Mutations in a minibinder against a Lichtheimiaceae BHLH domain-containing protein

The target, a BHLH domain-containing protein from Lichtheimiaceae: MNPSLRGQGPRRHPRDRMNHNANERLRRNLLNAQFDTLANLLPIPWNNHGRPTKRYIIEAALQWIEDIQYREFQYMEQVRHLQIENARLANEI

The starting design, a 94-residue minibinder: DELKKKIKKNNKKAEKIEKFYKEFLKAAEEYVEALDDGVDYFEDQKDNGDDIDEEALSKLIKKLIKVIKMSKKYEDEVEEINEINEEIEELVED

The site is largely helical, running from a hydrophobic patch around target Leu31, Phe35, Leu38 and Leu41, past target Trp64, Arg71 and Tyr75, to target Leu89 and Ile93. The binder lays two helices along it. Residues belong to the binder unless marked as the target's. All structures and outcomes here are computed, and none has been confirmed by experiment.

With alanine in place of Asn11 and valine in place of Ile68, predicted binding in the first trial stays about where it was. Position 11 is peripheral. On the second helix, Val68 keeps target Leu41 and Trp64 but loses target Leu42. Neither mutation is kept.

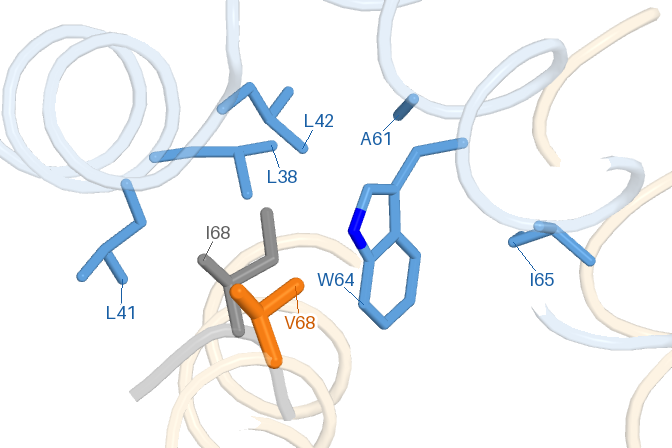
Valine in place of Ile68 near target Leu41 and Trp64, with the old side chain gray, the new one orange and target residues blue. In every panel, a dashed line is a polar contact in that particular model; the text goes by what most predictions agree on, which may be fewer bonds.

Asparagine in place of Ser58 with tyrosine in place of Ile68 is a large predicted loss for binding. Ser58 normally hydrogen-bonds to target Gln34, and tyrosine may be too bulky for the hydrophobic site at 68, but the variant has no reliable pose to inspect.

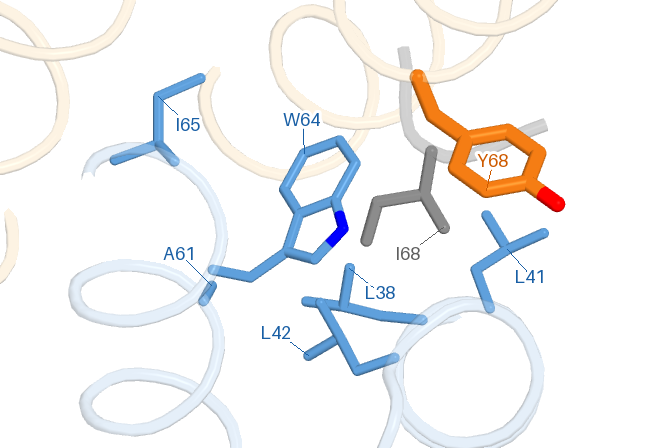
Tyrosine in place of Ile68, with target Leu41, Leu42 and Trp64.

If tyrosine goes in place of Glu18 and glutamate in place of Ile88, the starting design is expected to be roughly matched. Tyr18 gains packing against target Met76, while position 88 gives up a marginal contact with target Asn86. The starting design stays.

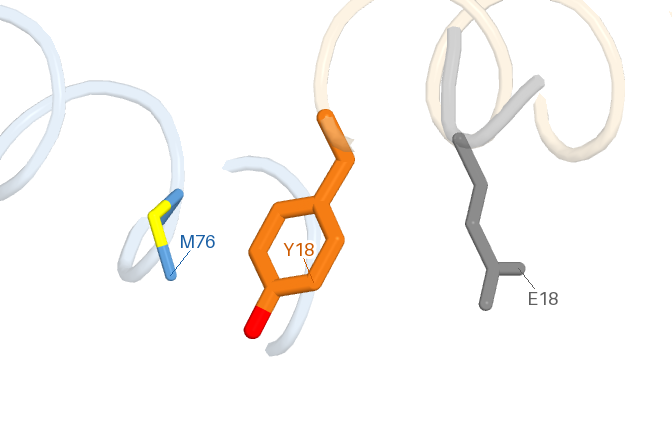
Tyrosine in place of Glu18 beside target Met76, with the old binder laid onto the new pose.

With glutamate in place of Val32 and alanine in place of Leu64, predicted binding gets much better. Position 32 only grazes target Gln69 either way. Ala64 largely releases target Leu38, while Ile68 gains target Ile65 and Ile68, and Tyr74 hydrogen-bonds to the backbone of target Glu72. The smaller side chain may let the second helix settle differently, though neither mutation is tested alone. This becomes the best design so far.

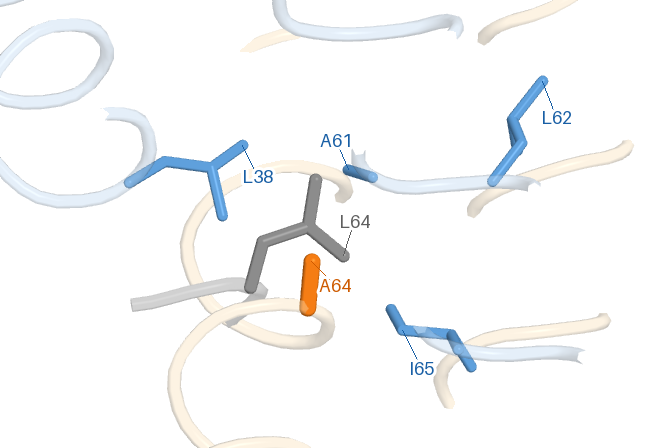
Alanine in place of Leu64, with target Leu38 and Ile65.

Phenylalanine in place of Tyr31 with valine in place of Ala64 is a large loss for modelled binding. Phe31 adds target Ala61 and Leu62 to its contact with target Ile65, and Val64 regains target Leu38. However, Ile68 loses its newly gained partners, suggesting that bulk at 64 undoes the improved fit.

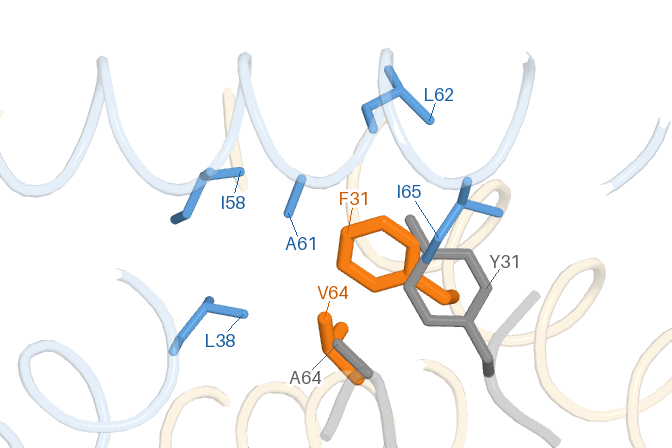
Phenylalanine in place of Tyr31 and valine in place of Ala64, with target Leu38, Leu62 and Ile65.

If tyrosine goes in place of Glu15 and phenylalanine in place of Ile65, the best design so far is predicted to remain much the better binder. Position 15 stays marginal, and Phe65 meets the same target Thr37, Leu38 and Leu41 as isoleucine. Nearby Ile68 and Lys69 lose contacts, so the ring may displace this stretch of helix.

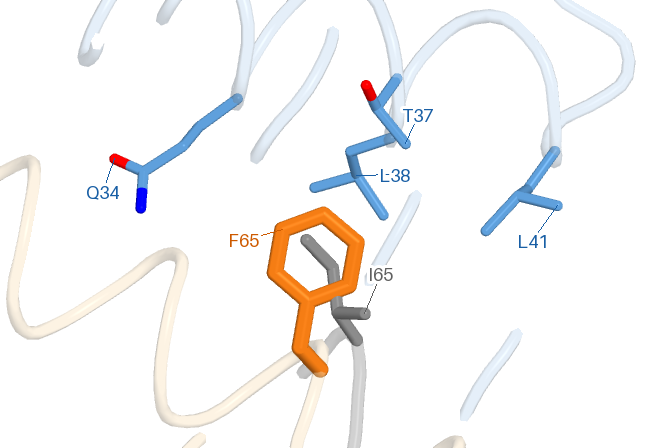
Phenylalanine in place of Ile65, with target Thr37, Leu38 and Leu41.

With threonine in place of Ile68 and alanine in place of Val78, computed binding gets much worse. Ala78 still meets target Tyr75, but Thr68 retains only target Leu41, losing target Trp64, Ile65 and Ile68. A small polar side chain probably suits this hydrophobic cluster poorly.

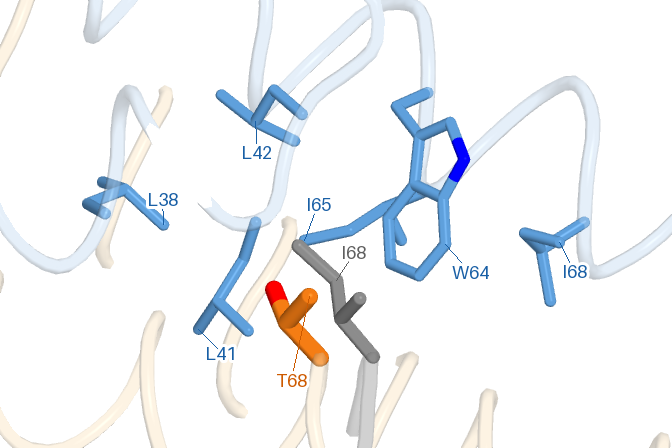
Threonine in place of Ile68, with target Leu41, Trp64 and Ile65.

Valine in place of both Tyr31 and Leu57 is predicted to be about binding-neutral, and is not kept. Val57 preserves the packing against target Leu31 and Phe35. Val31 hardly reaches target Ile65, which suggests the ring at 31 is dispensable.

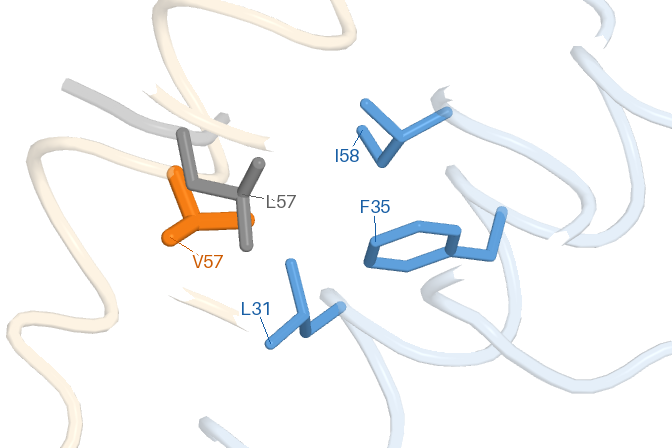
Valine in place of Leu57, with target Leu31 and Phe35.

If histidine goes in place of Ala28 and arginine in place of Ser71, the best design so far keeps a wide lead in predicted binding. His28 makes fuller contact with target Gln69. Where serine simply rests against target Ile68, arginine adds packing and a salt bridge to target Glu72, but also approaches the like charge of target Arg71. Glu75 loses its bridge to that target arginine, a cost that may outweigh the gains.

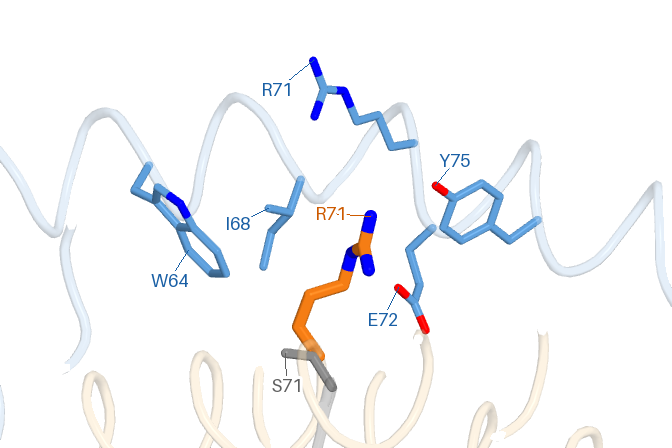
Arginine in place of Ser71, with target Trp64, Arg71 and Glu72.

With tyrosine in place of both Glu32 and Ser71, modelled binding gets much worse. Both rings add packing, with hydrogen bonds to target Glu66 and Glu72 respectively. Yet the pose shifts, and Tyr21 and Phe24 lose contacts. Making room for the rings seems to disturb the first helix.

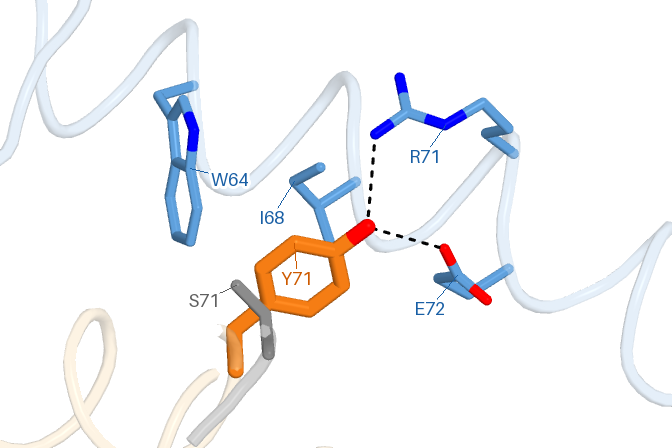
Tyrosine in place of Ser71, with target Trp64, Ile68 and Glu72.

Lysine in place of Tyr21 with tryptophan in place of Val78 is a large predicted loss. Lys21 forms a salt bridge with target Glu72 but gives up the aromatic contact with target Phe73. Trp78 spreads from target Tyr75 onto target Gln78 and Val79. Either the lost ring or the added bulk could be responsible.

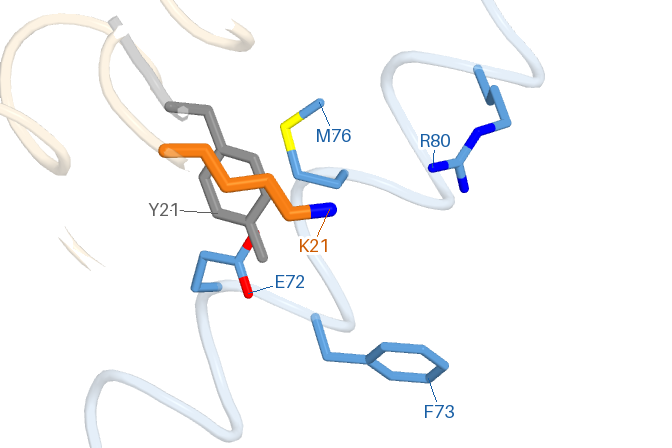
Lysine in place of Tyr21, with target Glu72, Phe73 and Met76.

If tyrosine goes in place of Ile61 and asparagine in place of Ile65, the best design so far is expected to bind far better than the variant. The pose shifts: position 61 leaves target Gln34, Phe35 and Leu38 for target Thr37 and Leu41, Asn65 holds only target Leu41, and Ser58 loses its hydrogen bond. Polar groups appear ill suited to this leucine-rich patch.

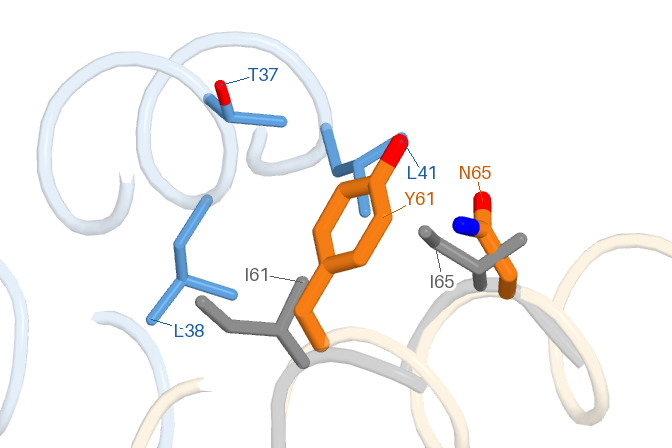
Tyrosine in place of Ile61 and asparagine in place of Ile65 near target Thr37, Leu38 and Leu41, with the old binder laid onto the new pose.

With aspartate in place of Ser71 and tyrosine in place of Asn85, predicted binding is about unchanged. Asp71 gains a salt bridge to target Arg71 as Glu75 loses its own, perhaps an even trade. Tyr85 keeps target Leu82 and adds target Glu85. Neither is carried forward.

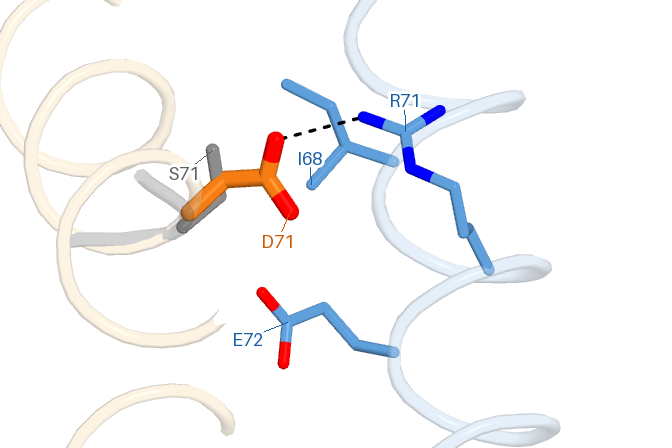
Aspartate in place of Ser71, with target Ile68, Arg71 and Glu72.

Leucine in place of Asn10 with methionine in place of Val78 is a predicted gain for binding. Position 10 remains at the fringe, near target Asn86. Met78 keeps target Tyr75 and reaches target Val79, while Glu75 gains a hydrogen bond to target Tyr75. A flexible hydrophobic chain plausibly fits here better than a large ring, though the gain belongs to the pair. Both join the best design so far.

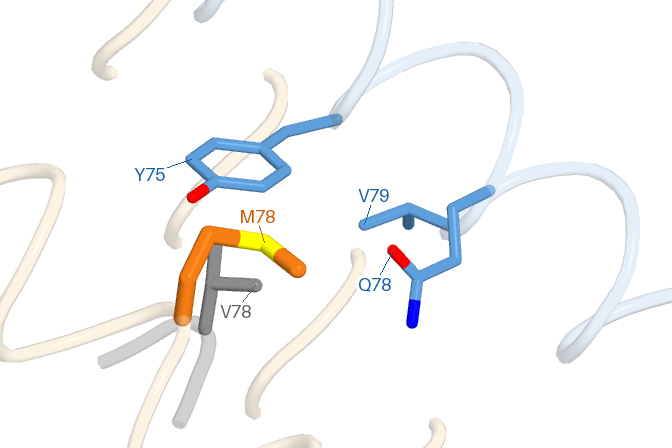
Methionine in place of Val78, with target Tyr75 and Val79.

If alanine goes in place of Asp47 and leucine in place of Ile61, the best design so far is roughly matched in computed binding, and stays. Position 47 has no lasting contact either way. Leu61 loses target Leu38 but still offers a hydrophobic surface to target Gln34 and Phe35.

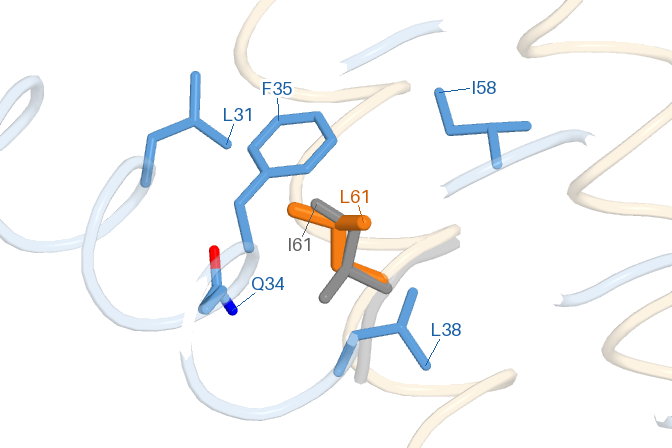
Leucine in place of Ile61, with target Gln34, Phe35 and Leu38.

With valine in place of Ile7 and isoleucine in place of Glu75, predicted binding gets much worse. Val7 retains target Asn86, Leu89 and Ala90. Ile75 lies against target Trp64 and Ile68 but cannot supply the salt bridge to target Arg71 or the hydrogen bond to target Tyr75, the likelier source of the loss.

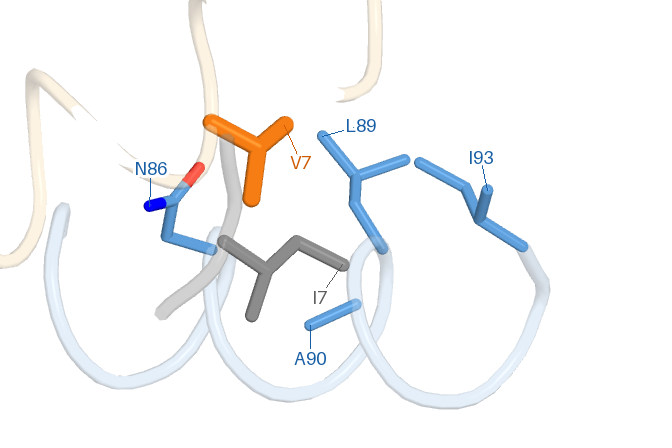
Valine in place of Ile7, with target Asn86, Leu89 and Ala90.

Valine in place of Ile68 with glutamine in place of Asn82 is a loss for modelled binding. Val68 keeps its partners and adds target Leu42, and Gln82 preserves the hydrogen bond to target Gln78, so these contacts do not explain the result. Elsewhere, Tyr21, Ile65 and Glu75 lose interactions.

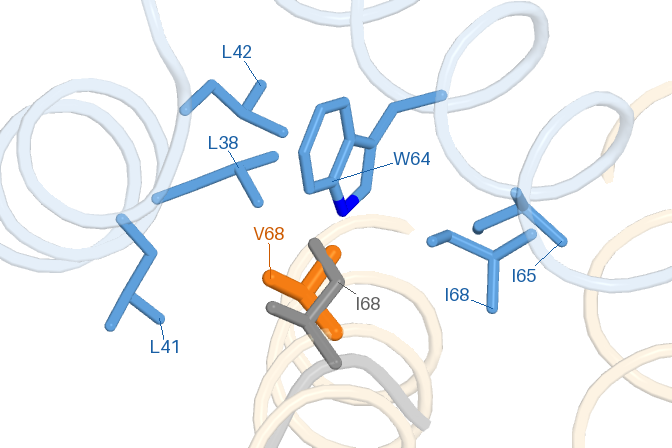
Valine in place of Ile68, with target Leu41, Leu42, Trp64 and Ile65.

If leucine goes in place of Ala14 and isoleucine in place of Glu75, the best design so far is predicted to remain the better binder. Leu14 extends from target Gln83 onto target Val79 and Leu82, but position 75 again loses its polar bonds. The repeated loss strengthens the case for glutamate there.

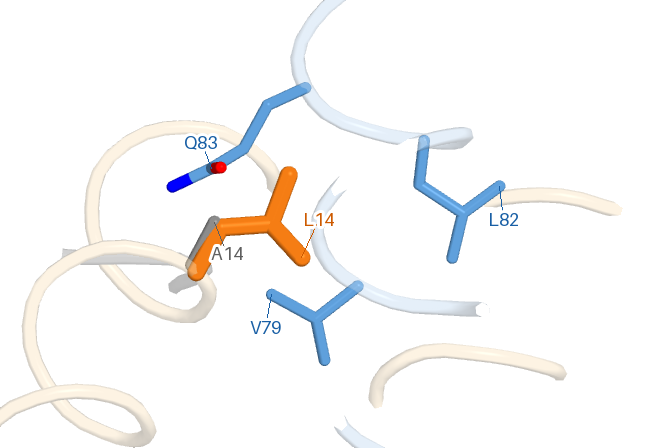
Leucine in place of Ala14, with target Val79, Leu82 and Gln83.

With asparagine in place of Leu35 and phenylalanine in place of Ile61, predicted binding stays about level. Phe61 adds target Leu31 and Ile58, while Asn35 mostly lets go of target Leu62. The effects may cancel, and neither mutation is kept.

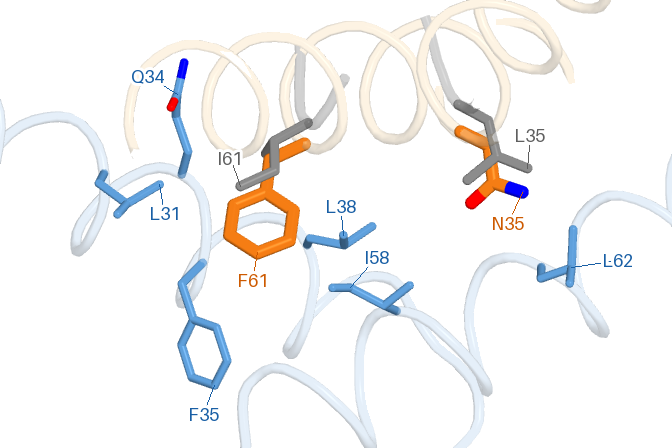
Phenylalanine in place of Ile61 and asparagine in place of Leu35, with target Leu31, Phe35, Ile58 and Leu62.

The best design overall, predicted to bind far better than the start, is: DELKKKIKKLNKKAEKIEKFYKEFLKAAEEYEEALDDGVDYFEDQKDNGDDIDEEALSKLIKKAIKVIKMSKKYEDEMEEINEINEEIEELVED

It carries Leu10, Glu32, Ala64 and Met78, and its interface is modelled with confidence.

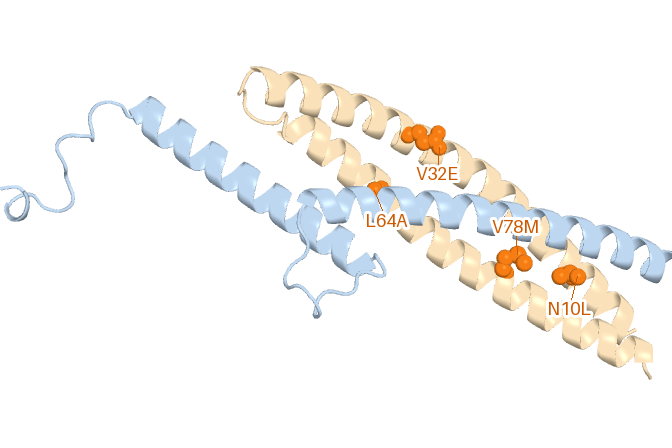
The final complex, with the target pale blue, the binder pale orange and side chains that differ from the start as orange spheres.

Because the mutations come in pairs, preferences at single positions are inferences. The predictions favor a hydrophobic second-helix face against target Phe35, Leu38, Leu41 and Trp64, with isoleucine at 65 and 68, isoleucine, leucine or phenylalanine at 61, and a small alanine at 64. Farther along, they favor a small residue at 71, glutamate at 75 for target Arg71 and Tyr75, and methionine at 78 for target Tyr75 and Val79, with the first helix keeping its aromatic contacts at 21 and 24. They disfavor rings or polar side chains at 65 and 68, bulk at 64 or 71, and isoleucine in place of the charge at 75. Extra contacts tend not to help when they unseat those already there.